# Nanobody substitutions against a Desulfarculaceae response regulatory domain

The target was a response regulatory domain-containing protein from Desulfarculaceae.

Target sequence: MTQPLILLVEDDEDIAALYGDVLTGEGMELVLCRSREQARNWLHRTQRRPDLVVLDVRLPDGNGLDLCCELGNMGLGQPHQPVLILSAHGDPRMPILCKQAGASEFMDKMEGLDKLLHNVHKLLP

Starting nanobody, numbered sequentially rather than by an antibody scheme: QVQLVESGGGLVQAGDSLRLSCAASGRGVPPNFSAWFRQAPGKEREFVAAITLLGGSTYYADSVRGRFTISKDNAKNTVNLRMNSLKSEDTAIYYCAASEIFSGRNFPNPENINYWGQGTQVTVSS

Computed backbone of the complex, before any changes:
Amino acid sequence: MTQPLILLVEDDEDIAALYGDVLTGEGMELVLCRSREQARNWLHRTQRRPDLVVLDVRLPDGNGLDLCCELGNMGLGQPHQPVLILSAHGDPRMPILCKQAGASEFMDKMEGLDKLLHNVHKLLP
Amino acid sequence: QVQLVESGGGLVQAGDSLRLSCAASGRGVPPNFSAWFRQAPGKEREFVAAITLLGGSTYYADSVRGRFTISKDNAKNTVNLRMNSLKSEDTAIYYCAASEIFSGRNFPNPENINYWGQGTQVTVSS
């Protein structure tokens, strides 16, 4: 049985380690990318699409929502790519921006690990 | 796109120390963990040591525990294996390995090895 594969796009090493520990502790496999460009390169090359993308809005090479839009456009008759957006700010426009980008759900990183796991389990097939 | 290059191999005497280095280059996703494997003549390639790039957890085969130390240098993008108290049984080609997929604290799922180096010879004479 193949374990769920999560693509985590996060440049903060401490957050990546914390989320990585929690997700792999739940029996998931993880690929970490620290930028939009790294994520694009992996997605282009991979033979195994991720079951969920967990994507930080703030990345060193720009806004993660742009990548979220790109994922929606990459479909070739396949189901859309589930995407969970991570935000560090209580931006009141985030729900609208995430919906426009085609995200499946969003959360504030300050909401904690229980919320992360809830959203991940909700979005995994 | 990621290339792994080993260095530091050579001929030494039993009891000596060696330090192997593995440099990663090229474009792509940085590996989520790195490992060393070795292969003696006529034997299967075997796991030696691994280190996760998140958290820096290390893992060792029983045959090398206490003698070998794996470490990483994030600034140089290298992974090093310090081999102390070498024995003739350590004679092998040592391969650097790396994986983009991380599936837990324990090494390993061998299916997850994405990249292999060309290997460096370590020979330990009596």

All structures here were modelled, and every verdict on binding is a computed prediction rather than a measurement.

## The nanobody's three loops

The first design made p.Pro30Ile/p.Leu54Thr in CDR1 and CDR2. The starting nanobody had no reliable placement on the target, so neither old residue had assignable contacts. The complex was predicted to be less stable. It remained unplaced, leaving no structural explanation.

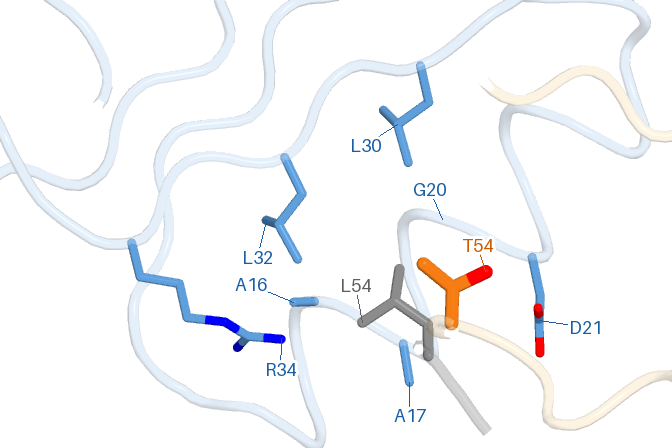
p.Leu54Thr near target Ala16, Ala17 and Leu32, with the old side chain gray, the new one orange and target residues blue. These views use one predicted model apiece and draw its polar contacts as dashes; a bond that most other predictions lack is treated as absent in the text.

Next came p.Val29Gln/p.Ile101Asn, replacing hydrophobic CDR1 and CDR3 residues of unknown contacts with amides. In silico, this looked like a downgrade. The placement stayed too uncertain to say why.

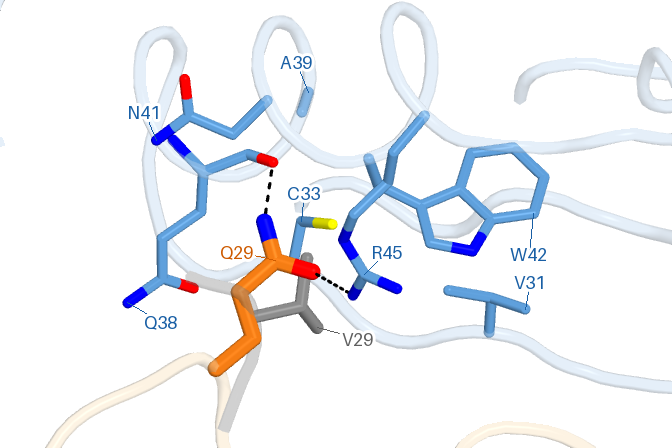
p.Val29Gln near target Gln38, Trp42 and Arg45.

With p.Pro30Leu/p.Phe102Leu, leucine replaced two ring-containing residues, again without known partners. Predicted affinity stayed about level with the parent sequence. No dependable binding mode emerged, and the parent was kept.

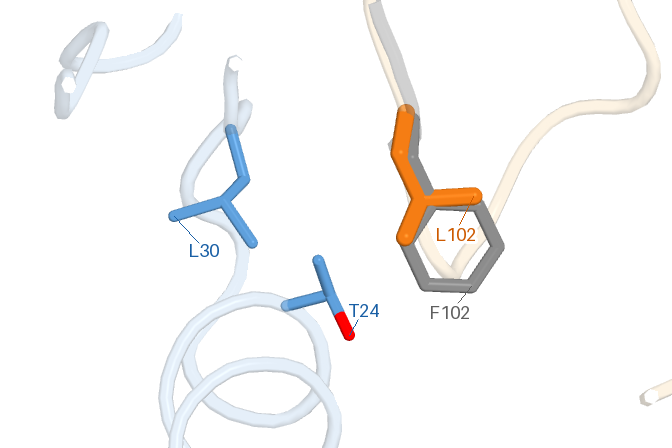
p.Phe102Leu near target Thr24 and Leu30.

The substitution p.Gly28Asp put a negative charge at a flexible CDR1 position with no established contacts. It was predicted to make a better binder and became the parent sequence. The nanobody now had a credible placement, although Asp28 held no consistent contact. Attraction toward target Arg45 or a more restrained loop might have helped, but the contacts did not settle it.

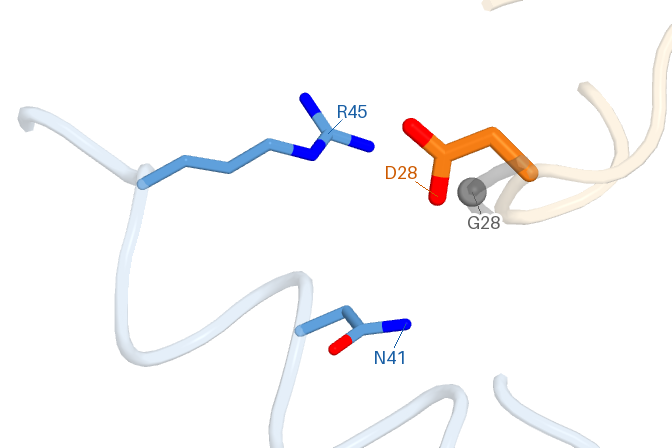
p.Gly28Asp near target Asn41 and Arg45.

## CDR3 and the target's strand

The design p.Glu100Gly/p.Ser103Gly removed two CDR3 side chains. Glu100 had hydrogen-bonded to target Trp42 and formed a salt bridge with target Arg45, while Ser103 had rested against target Glu29. The modelled complex was more stable, and both substitutions were carried forward.

The glycines only grazed the target, but their neighbours gained contacts. Binder Phe102 packed against target Leu30, Gly104 made a backbone-to-backbone hydrogen bond with target Met28, and Arg105 made a backbone hydrogen bond to target Gln3. The loop seemed to lie closer along the target's strand, though this design alone could not credit either glycine.

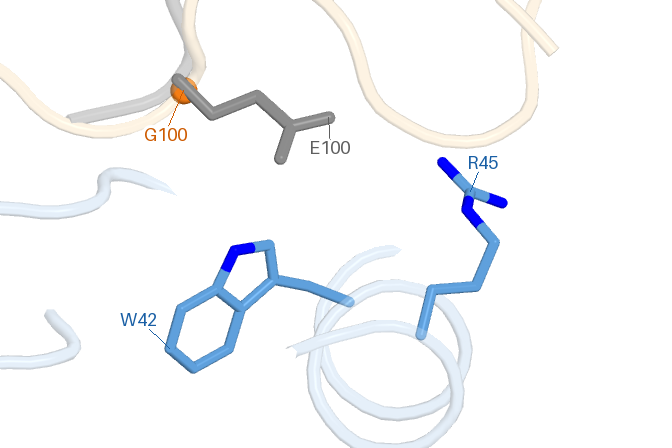
p.Glu100Gly near target Trp42 and Arg45.

Two of those neighbours changed in p.Phe102Thr/p.Arg105Leu. Phe102 had covered target Thr24 and Leu30 and paired with the Leu30 backbone; Arg105 had bonded to target Gln3 and lain against it and Gly27. The calculation indicated a large downgrade. No reliable placement survived. Threonine offers much less hydrophobic surface than phenylalanine, and leucine lacks arginine's reach, so either could have been responsible.

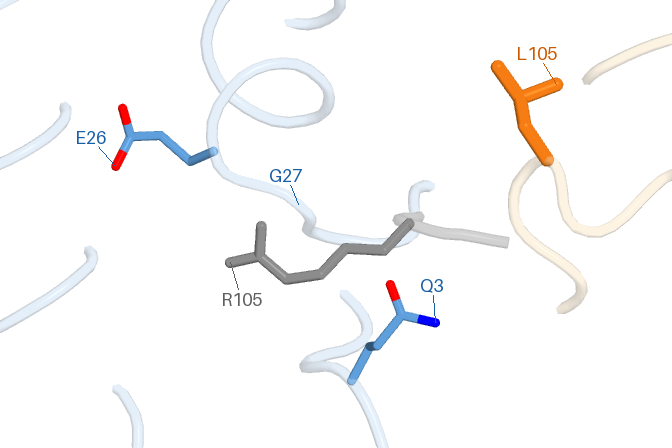
p.Arg105Leu near target Gln3, Glu26 and Gly27, overlaid on the parent's pose.

## Polar contacts around the target's strand and helix

In p.Asn32Pro/p.Tyr115Leu, the outgoing CDR1 asparagine had packed against target Leu32 and hydrogen-bonded to its backbone, while the CDR3 tyrosine had only brushed target Arg45. Predicted affinity fell far below that of the parent sequence. The nanobody could no longer be placed with confidence. Proline has no side-chain amide and constrains the loop, making it the likelier cause, though it was not tested alone.

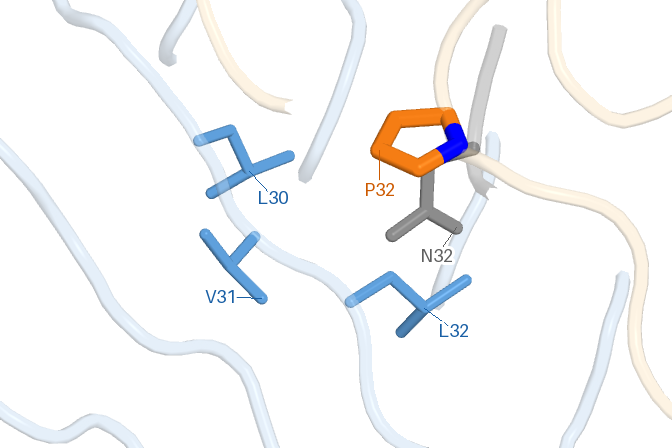
p.Asn32Pro near target Leu30, Val31 and Leu32, overlaid on the parent's pose.

The design p.Asp28Asn/p.Asn32Leu altered the same asparagine along with Asp28, which in this parent formed a salt bridge with target Arg45. It was predicted to be a much poorer binder. Its placement was again uncertain. Leucine is close to asparagine in size but cannot hydrogen-bond through its side chain, and Asn28 lacks the charge, so either polar interaction might have mattered.

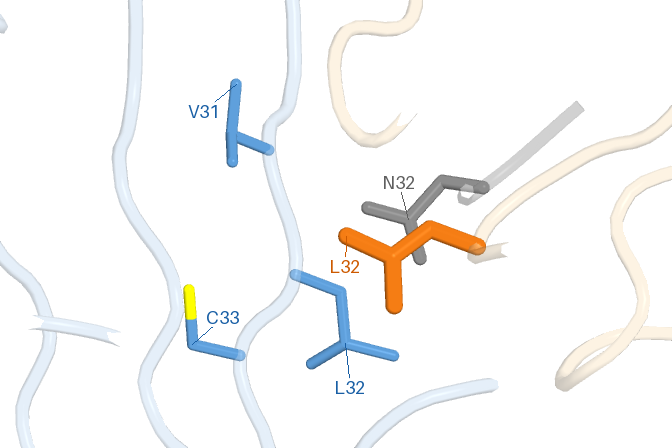
p.Asn32Leu near target Val31, Leu32 and Cys33.

Next, p.Asp28Tyr/p.Asn112Asp replaced that salt-bridging aspartate and a CDR3 asparagine that had hydrogen-bonded to target Glu29. The complex was computed to be far less stable. No trustworthy arrangement remained. Besides losing the charge at binder position 28, the design would have set one carboxylate beside another at target Glu29, a plausible source of repulsion.

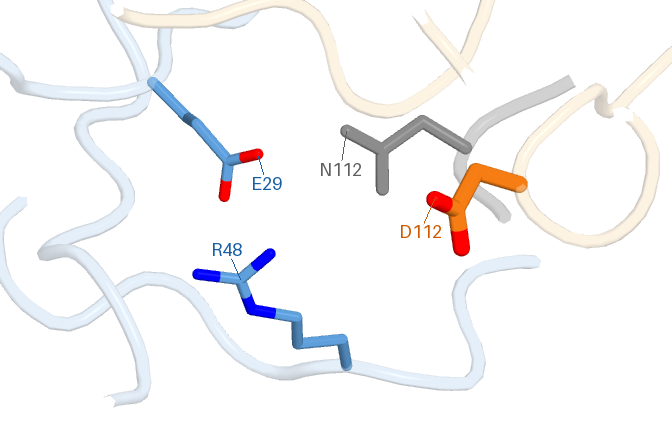
p.Asn112Asp near target Glu29 and Arg48, overlaid on the parent's pose.

The substitution p.Gly100Glu restored the original residue where glycine had made only glancing contact with target Leu30, Val31 and Leu32. In silico, this was an upgrade, and it became the parent sequence. Glu100 packed against target Trp42 and regained its salt bridge with target Arg45, suiting a site that pairs an aromatic surface with a positive charge.

This also separated the earlier pair of glycines. The new parent differed from the p.Gly28Asp design only by p.Ser103Gly, so that substitution had evidently supplied the gain despite the cost of losing Glu100.

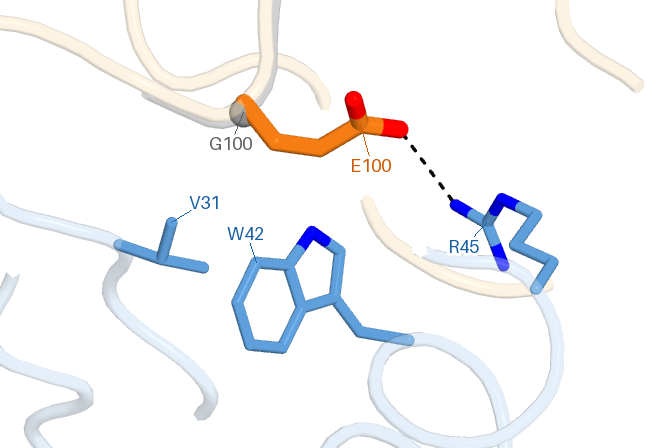
p.Gly100Glu near target Val31, Trp42 and Arg45.

## The tip of CDR3 and its CDR1 neighbours

With p.Gly104Val, a branched side chain replaced the glycine whose backbone had bonded to that of target Met28. The model showed a large loss in affinity. Val104 leaned on target Thr24, but the backbone bond disappeared. Binder Phe102 also lost its packing on target Leu30, and Arg105 its contacts with target Gln3 and Gly27. The side chain probably pushed the loop out of position.

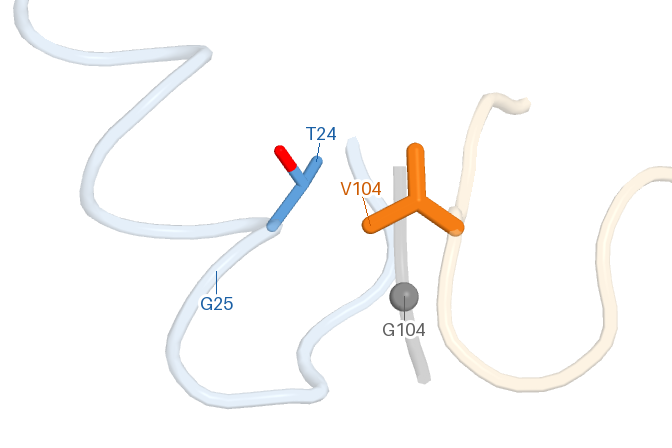
p.Gly104Val near target Thr24 and Gly25, with the parent overlaid on the new pose.

Further along, p.Asn106Gly removed a side chain that had just skimmed target Gln3. Predicted binding was essentially unchanged, and the parent sequence stayed. Gly106 made no lasting contact, suggesting that this position lay at the rim of the interface.

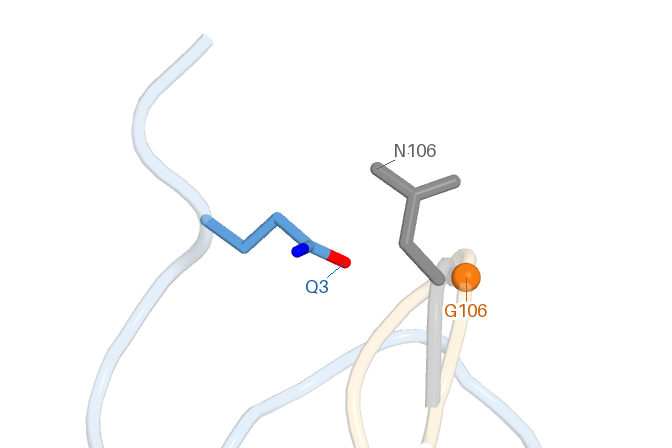
p.Asn106Gly near target Gln3.

The design p.Gly104Glu returned to the glycine paired with target Met28, this time adding a flexible, charged side chain. The modelled complex was much less stable. Glu104 scarcely reached target Thr24 and Gly25, and the backbone bond was lost, as were the Phe102 packing on target Leu30 and the Arg105 contacts with target Gln3. Such similar damage from valine and glutamate suggested a need for glycine's small size or backbone freedom.

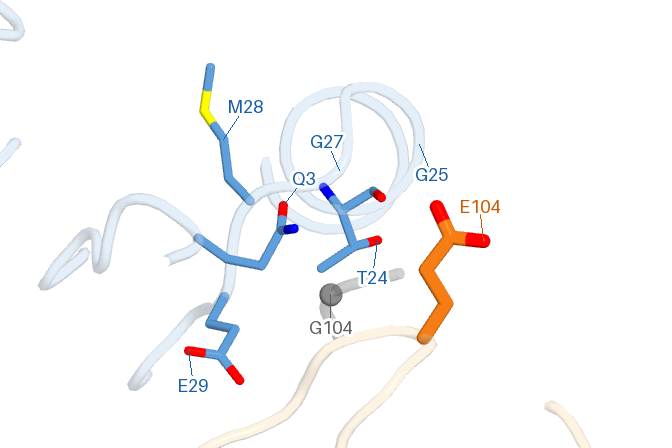
p.Gly104Glu near target Thr24, Gly25 and Met28.

In p.Val29Ser/p.Gly103Thr, the outgoing CDR1 valine had packed against target Gln38 and Trp42, while the glycine had lightly touched target Thr24, Met28 and Glu29. The prediction was a steep downgrade. The nanobody lost its defined placement, and either reduced packing in CDR1 or crowding in CDR3 could have explained it.

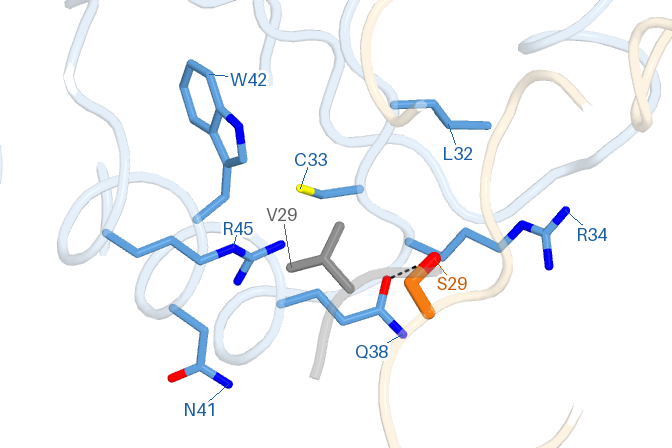
p.Val29Ser near target Gln38, Trp42 and Arg45.

The design p.Val29Ser/p.Pro31Ile paired the same serine with a change at Pro31, which had no regular target partner. Predicted affinity rose above that of the parent sequence, and both substitutions were retained. Ser29 hydrogen-bonded to target Arg45, while Ile31 made no consistent contact. Between them, binder Pro30 gained packing against target Val31, Cys33 and Gln38. CDR1 appeared to have resettled, though the contributions of the two substitutions could not be separated.

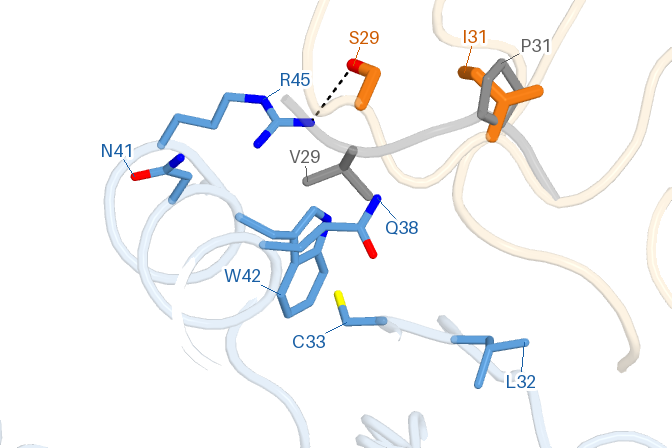
p.Val29Ser/p.Pro31Ile near target Cys33, Gln38, Trp42 and Arg45.

Then p.Gly103Thr was made alone, at the glycine lying lightly against target Thr24, Met28 and Glu29. It was predicted to leave a far poorer binder. Thr103 pressed on target Glu29, but binder Gly104 lost its backbone bond to target Met28, and Arg105 lost its hold on target Gln3. As with the original serine, a side chain here seemed to keep the loop from lying flush. The threonine was therefore the likely problem in p.Val29Ser/p.Gly103Thr too.

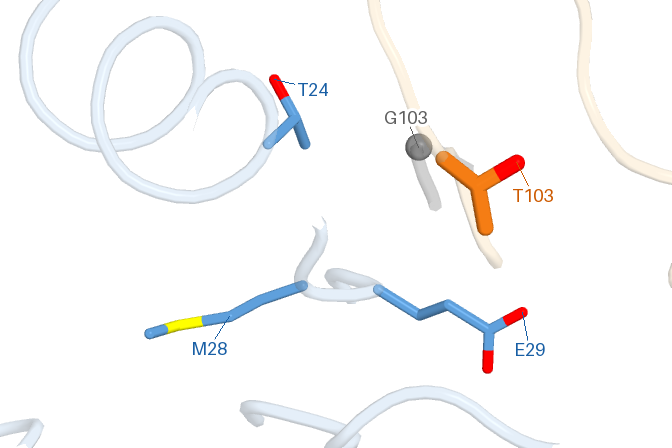
p.Gly103Thr near target Thr24, Met28 and Glu29.

## CDR2 and the target's other helix

The design p.Phe33Thr/p.Gly55Leu changed a CDR1 and a CDR2 residue, neither of which had kept steady contact with the target. The complex was predicted to be much more stable, and both substitutions were kept. Thr33 still had no regular partner, whereas Leu55 packed against target Ala17 and Asp21. Covering that helical surface was the most visible explanation, although an indirect effect of Thr33 could not be excluded.

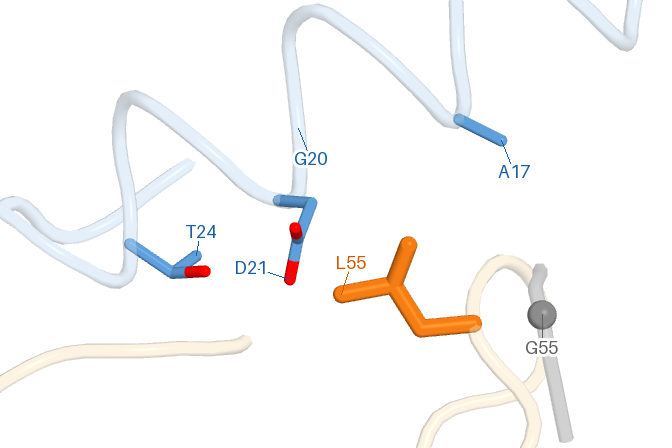
p.Gly55Leu near target Ala17, Gly20, Asp21 and Thr24.

## The interface as a whole

The best design carried p.Gly28Asp/p.Val29Ser/p.Pro31Ile/p.Phe33Thr/p.Ser103Gly together with p.Gly55Leu. It was predicted to bind far better than the starting nanobody, with a confidently modelled interface.

Final sequence: QVQLVESGGGLVQAGDSLRLSCAASGRDSPINTSAWFRQAPGKEREFVAAITLLLGSTYYADSVRGRFTISKDNAKNTVNLRMNSLKSEDTAIYYCAASEIFGGRNFPNPENINYWGQGTQVTVSS

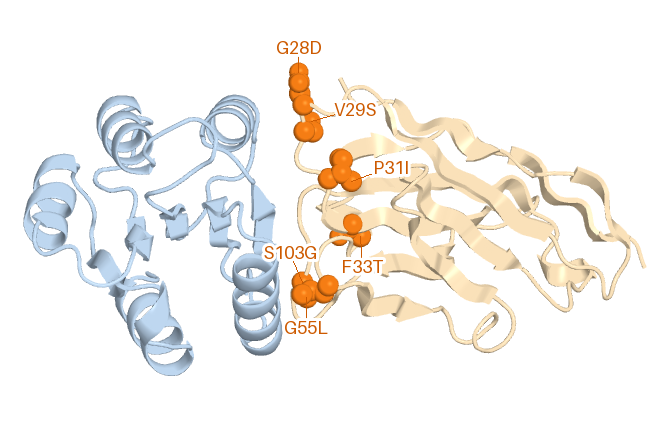
The final complex, with the target pale blue, the binder pale orange and side chains that differ from the start as orange spheres.

The predictions favored a CDR3 lying close along the target, with binder Phe102, Gly104 and Arg105 making backbone hydrogen bonds to target Leu30, Met28 and Gln3, respectively. Glycine was preferred at binder positions 103 and 104, while position 106 tolerated losing its side chain.

Hydrophobic binder residues supplied the packing: Pro30 against target Val31, Cys33, Gln38 and Trp42; Ile101 against target Leu5, Glu29 and Val31; Phe102 against target Thr24 and Leu30; and Leu54 and Leu55 over the helix around target Ala17.

Target Trp42 and Arg45 favored an acidic residue at binder position 100, with Ser29 also bonding to the arginine. Binder Asp28 helped early but held no steady contact in the final model. Neutral amides at binder positions 32 and 112 suited the target's Leu32 backbone and Glu29, although neither was tested alone.

The models argued most clearly against adding side chains at binder positions 103 and 104 or stripping Glu100, and more tentatively against shrinking Phe102, removing the Asn32 amide or placing a negative charge beside target Glu29.